# A minibinder against an AraC-type arabinose-binding/dimerisation domain

The binder covered an exposed β-strand edge, the aromatic side chains around it and nearby loops on an AraC-type arabinose-binding/dimerisation domain from Bacillota. All structures were predicted, and every statement about binding rests on computed assessments of their interfaces, not on measurement.

Target sequence: MQELIFSVFPNENFVDLGLYQYGWEQCEPSHSYGPAARNHYLFHYVISGTGTLMADDSNGNTQTYQVKSGQGFMLFPGQITTYSADHDLPWEYVWVEFDGLRAKGAVELAGLSMNQPIYHARSKDLRENMMNEMMYLVEHRDMPPPASDRTRIFIPGFSNPFHHPYVRPEDGPSP

Starting binder, 78 residues: MRRFVLDEDEFREFLAILLEEYPGSHQLQRLSGVRRAVIYVVDTDEGPWFRMNLTTRSGRRIFMGMPAIDAAIDFLER

Folding the sequences together gives this model.
Amino acid sequence: MQELIFSVFPNENFVDLGLYQYGWEQCEPSHSYGPAARNHYLFHYVISGTGTLMADDSNGNTQTYQVKSGQGFMLFPGQITTYSADHDLPWEYVWVEFDGLRAKGAVELAGLSMNQPIYHARSKDLRENMMNEMMYLVEHRDMPPPASDRTRIFIPGFSNPFHHPYVRPEDGPSP
Amino acid sequence: MRRFVLDEDEFREFLAILLEEYPGSHQLQRLSGVRRAVIYVVDTDEGPWFRMNLTTRSGRRIFMGMPAIDAAIDFLER
Repeated sequence: MQELIFSVFPNENFVDLGLYQYGWEQCEPSHSYGPAARNHYLFHYVISGTGTLMADDSNGNTQTYQVKSGQGFMLFPGQITTYSADHDLPWEYVWVEFDGLRAKGAVELAGLSMNQPIYHARSKDLRENMMNEMMYLVEHRDMPPPASDRTRIFIPGFSNPFHHPYVRPEDGPSP
Repeated sequence: MRRFVLDEDEFREFLAILLEEYPGSHQLQRLSGVRRAVIYVVDTDEGPWFRMNLTTRSGRRIFMGMPAIDAAIDFLER
């Protein structure tokens, strides 16, 4: 089974994939959201900490998962979910919200479904690669970006890196 | 790239504008207790984007990227 990572272009609403939002968060102790449903795919990758995902399976039955560092969880369009960071070891995670004509196929290629929403890297090398790609976003969160001015966001099941294009004449930065 | 620093009251107004245009954004709806925000407006080939560094009252940090909204840019530039 192939694991693929790439990023999407933000404004390709009519082609393949659209990026709606991405971010990183140091969760508050017991940070909780839900029960709620959303219109797009929302993938979280856990950098540190632990917590719980409660998610309806394809039959509408609520399943409970513990999710910790090195794992991720996919929230599906229309799925009712509740996720809660631990009180003592709250999550630090990165997320990406996306959708488009190719989103369902890519998520399925990554082996994820409403019945198996937890991402697990199958080897230490794959886990380290996923961590490095997700942490790339975090490393560039304190703009402005370097001279290459690209932000890379990775989504499981995709093979091409996303570049958030940022190309402007510079004003000469301050130290 | 343009940079703006918002205090808690200014961010609350900014967030309200975002939610008027994206009322279904769960990531925006759950934001509370943000005491300081640094907002970058990043011009791209595909349009402007917000990159937002948020600090909560407890000192925890949140970073978010999303397509910019014209009304919210207008708010930042007032």

In the starting model, binder strand 4 paired with the target backbone at Y22, W24 and Q26, while binder helix 2 lay against target Q21, Y33 and W95. Each candidate carried mutations in the binder and was compared with the reference, the best design up to that point.

## Strand 4 and helix 2

F63M made the modelled interaction weaker. F63 had packed against target Y22, W24 and R141. Methionine kept the backbone hydrogen bond and packing with W24 and reached target V138, but left Y22 and R141 as the pose shifted. A flexible chain probably filled this site less well than a flat ring.

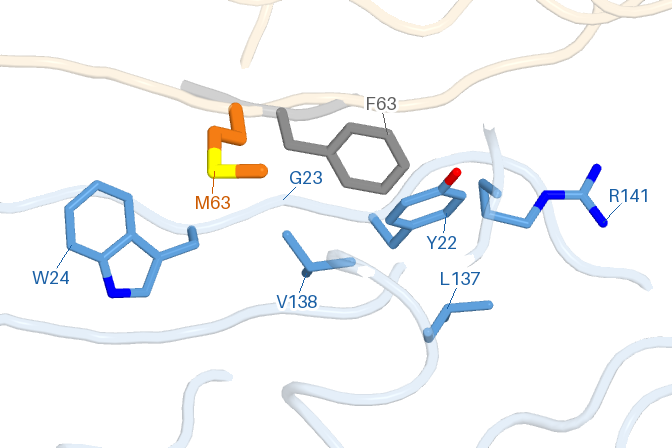
F63M, with the old side chain in gray, the new one in orange and target residues, including Y22, W24, V138 and R141, in blue. Dashes in these pictures mark polar contacts in a single prediction; the text goes by what most predictions agree on, which may be fewer bonds.

M66F increased predicted affinity and became the reference. Both side chains only grazed target Y20 and Q21, so direct contacts did not explain the gain. The binder moved, with its Q27 replacing S25 as a hydrogen-bond partner of target Q21.

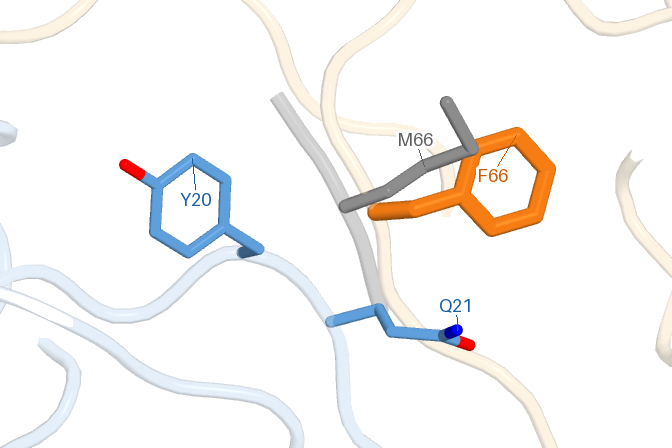
M66F beside target Y20 and Q21.

Q27R/G65A scored above the reference and was carried forward. In helix 2, the longer arginine exchanged a hydrogen bond to target Q21 for one to H44 while still resting on W95. On strand 4, alanine retained the backbone bond to target Y22 and added packing against that residue. The pose shifted, and either mutation could have supplied the gain.

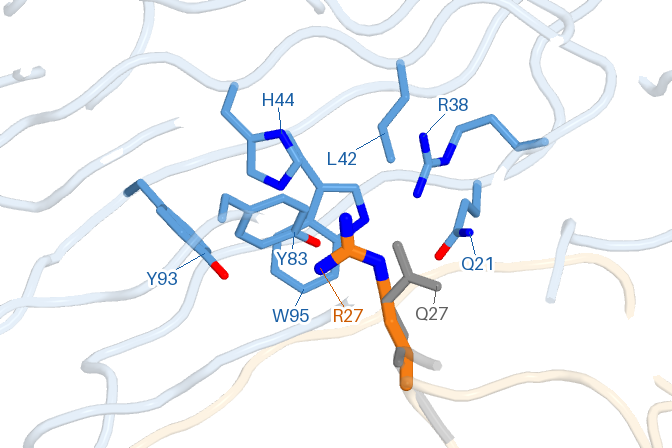
Q27R among target residues including Q21, H44 and W95.

With H26K/A65L, computed binding went down. Lysine largely gave up the packing that histidine had made with target Y33 and P175. Leucine kept the backbone bond to target Y22 but packed on Y166 instead, and binder Y40 lost its hold on target D142. Both a missing ring and added bulk were plausible causes.

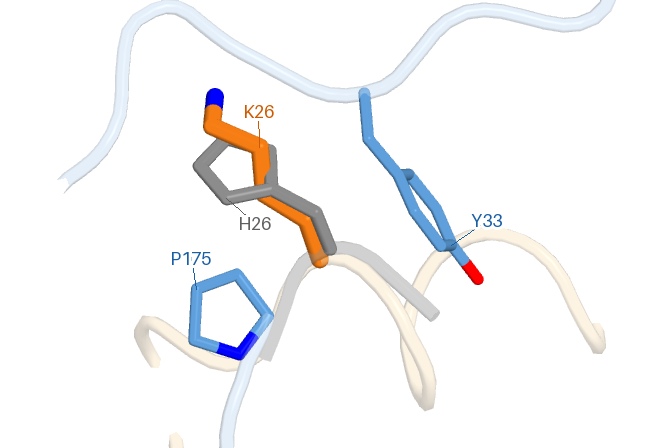
H26K near target Y33 and P175.

R60I/F66L was a far poorer predicted binder. Isoleucine still packed on target Q26 and E28, but could not reproduce the arginine's salt bridge to E28 or its hydrogen bond to the C27 backbone. Leucine lost the contact that F66 made with target P173 in this reference. The missing polar bonds offered a likely explanation, although R60I was not tested alone.

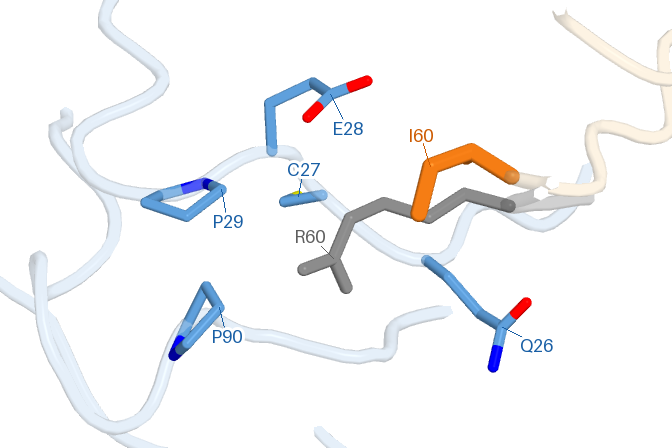
R60I next to target Q26, C27 and E28.

## Strands 2 to 4 and the neighboring target loops

Predicted affinity decreased with Y40V/R61T. On strand 2, Y40 had packed on target D142 and hydrogen-bonded to its backbone, whereas the short, nonpolar valine made no lasting contact. Threonine preserved the contacts of position 61 with target W24 and Q26 and removed a positive charge near target R141. Any relief of repulsion was apparently outweighed, perhaps by the loss of the tyrosine.

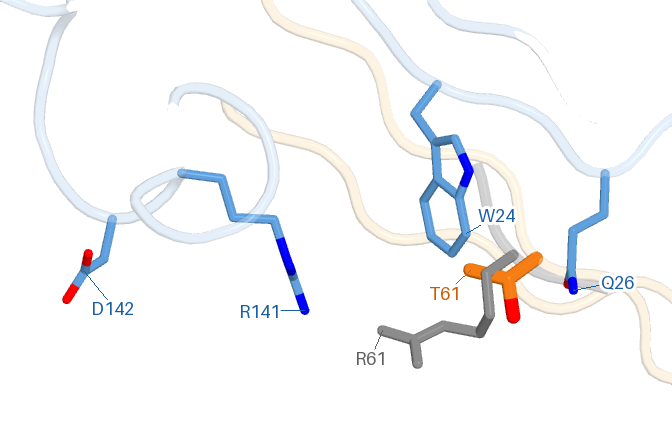
R61T with target W24, Q26, R141 and D142.

V42W/A65Y scored below the reference. Tryptophan on strand 2 extended the packing from target P145 to M143 and P144, and tyrosine kept the contacts of position 65 with target Y22. However, the pose shifted, and binder W49 and R51 both lost Y22. The larger side chains may have gained surface at the expense of the existing fit.

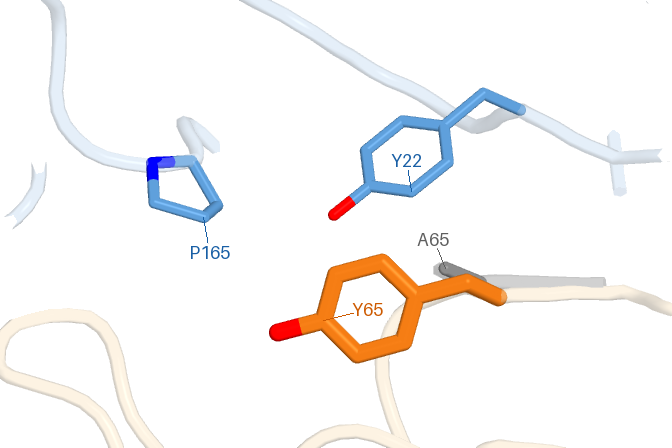
A65Y beside target Y22 and P165.

N53D left computed binding essentially unchanged and was not retained. On strand 3, asparagine had hydrogen-bonded to the backbone of target R141, while aspartate formed a salt bridge with that residue's side chain. Binder Y40 and R51 also lost or exchanged backbone partners, so the new charge pair seemed to be an even trade.

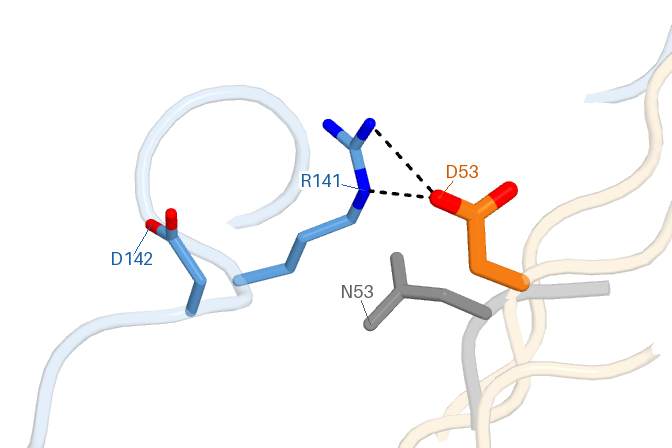
N53D near target R141 and D142.

A65Q made the modelled interaction much weaker. Glutamine kept the backbone bond to target Y22 but no longer packed against it. Binder R51 lost Y22 too, while W49 lost target L19 and F63 lost target G23. Together with the leucine and tyrosine candidates, this suggested a tight site, especially unsuited to a long polar side chain.

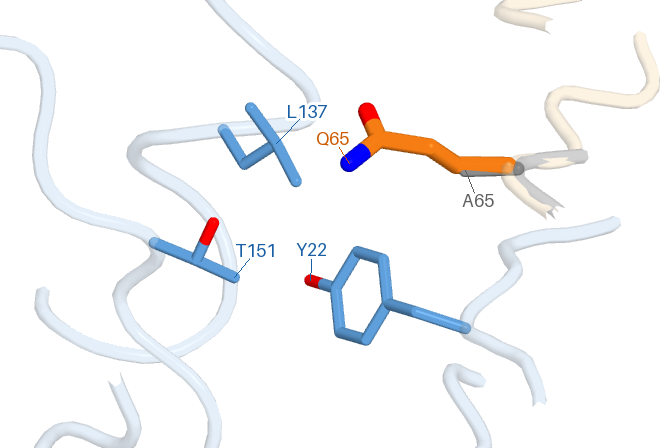
A65Q with target Y22, L137 and T151.

## The binder's loops and strand ends

S25D/G59A was a better predicted binder and became the reference. In the loop before helix 2, serine had only brushed target S174 and P175, whereas aspartate accepted a hydrogen bond from target Q21. Position 59 remained in marginal contact with target Q26. As the pose shifted, binder V42, D43 and W49 gained contacts with target Y166, V167 and H164, respectively. This wider footprint may have helped, but neither mutation could be credited alone.

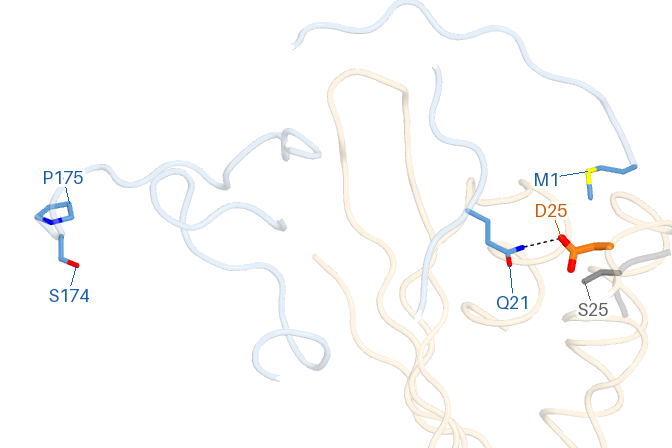
S25D with target residues including Q21, S174 and P175.

D43N scored about level with the reference and was set aside. Asparagine kept the backbone hydrogen bond from strand 2 to target V167 and added packing there, while binder Y40 lost target M143. Because the bond used main-chain atoms, the side-chain charge probably mattered little.

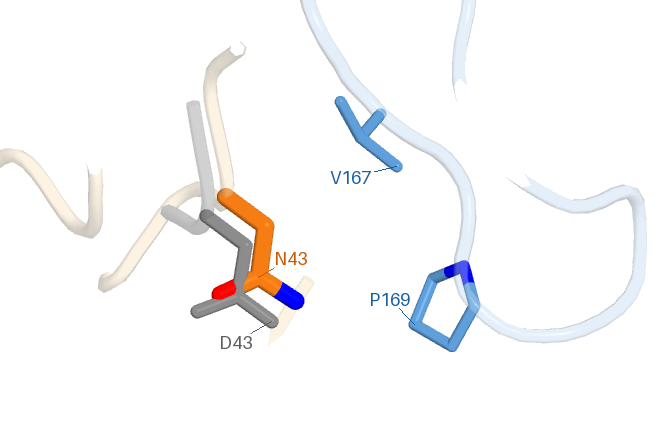
D43N near target V167 and P169.

Predicted affinity held steady with G24A, which was not kept. Neither residue at this loop position made a persistent target contact, so the added methyl group had no evident partner.

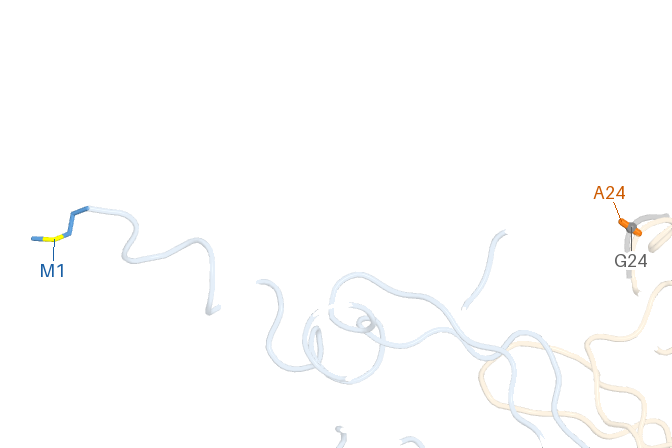
G24A with target M1.

## The aromatic contacts and the paired strand

Computed binding went down with H26P/F66M. Proline still packed on target Y33 but could not make the hydrogen bond to Y83 that histidine formed in this reference. Methionine largely lost the phenylalanine's packing on target Q21, and binder M64 moved from target W95 to Q21. The result agreed with the earlier preference for F66, though the proline may also have contributed.

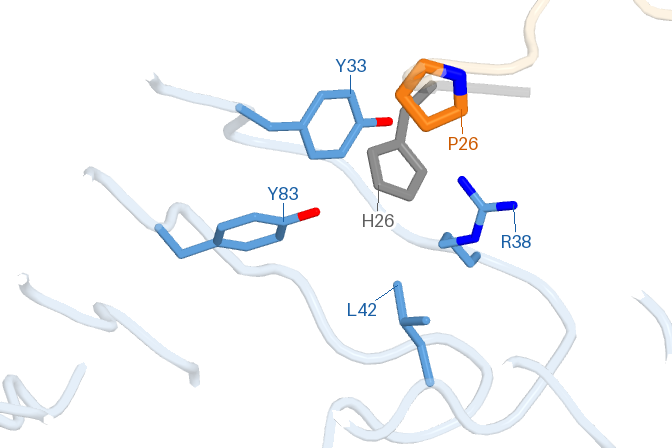
H26P among target residues including Y33 and Y83.

H26Y/F63R gave a weaker modelled interaction. Tyrosine preserved the contacts with target Y33 and Y83. Arginine kept the backbone bond to target W24, but lost packing on Y22 and G23 and placed a positive charge beside R141. The pose shifted, and, as with F63M, removal of the ring at 63 was a likely cause.

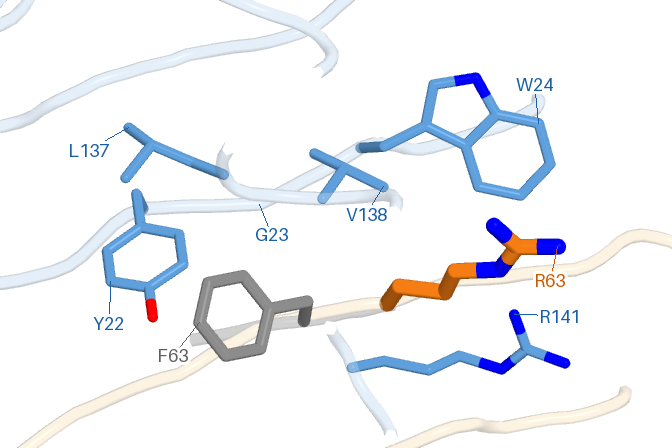
F63R with target residues including Y22, G23, W24 and R141.

E46F/F63P scored far below the reference, and no reliable binding arrangement was predicted, so its contacts could not be assessed. In the reference, loop residue E46 had packed on target F6, and F63 had hydrogen-bonded to the backbone of target W24. Proline lacks both an aromatic ring and a backbone NH, so it may have disrupted packing and strand pairing together.

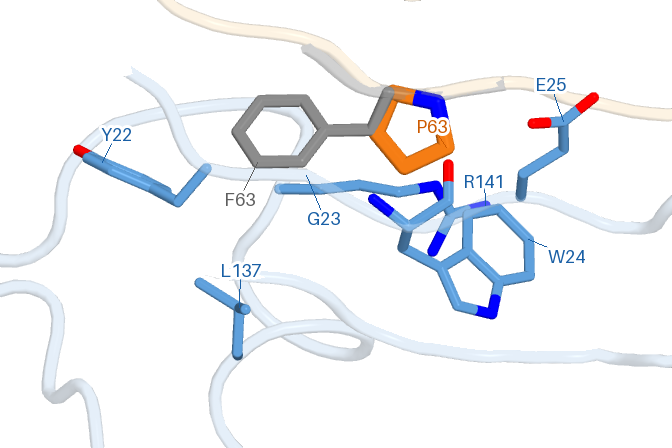
F63P laid onto the earlier design's pose, with target residues including Y22, W24 and R141.

Predicted affinity fell sharply with A59V/R61M, and the binder's placement was again too uncertain to interpret. A59 had scarcely reached target Q26, while R61 had packed on target W24 and formed backbone bonds with Q26. Methionine could in principle keep those contacts, so they did not explain the loss. The branched valine might have strained the start of strand 4, but its effect was not isolated.

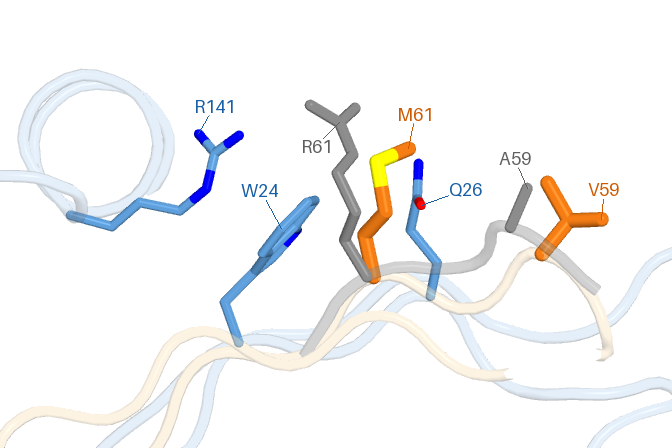
A59V/R61M laid onto the earlier design's pose, with target W24, Q26 and R141.

## The overall interface

The best design combined S25D, Q27R, G59A, G65A and M66F. It was a far better predicted binder than the start, and its interface was modelled with confidence.

Final binder: MRRFVLDEDEFREFLAILLEEYPGDHRLQRLSGVRRAVIYVVDTDEGPWFRMNLTTRSARRIFMAFPAIDAAIDFLER

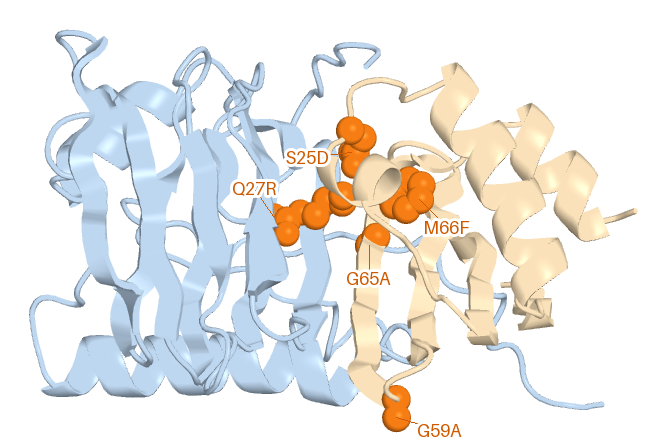
The whole final complex, with the target in pale blue, the binder in pale orange and side chains that differ from the start as orange spheres.

The predictions favored a binder strand paired with target Y22, W24 and Q26 through positions 65, 63 and 61. Single mutations supported phenylalanine over methionine at both 63 and 66, and alanine over glutamine at 65. Binder W49 and R51 flanked this pairing at target Y22, although neither was varied.

Evidence from paired mutations was less certain. It favored binder R60 opposite target E28, Y40 against target D142, R27 reaching target H44 and W95, and D25 accepting a hydrogen bond from target Q21. It also supported keeping H26 against target Y33 and Y83, a small residue at 59 and arginine at 61. Binder positions 24, 43 and 53 tolerated the conservative changes tried. The predictions argued against large side chains at 65, loss of the ring at 63, proline within the paired strand and removal of the positive charge facing target E28.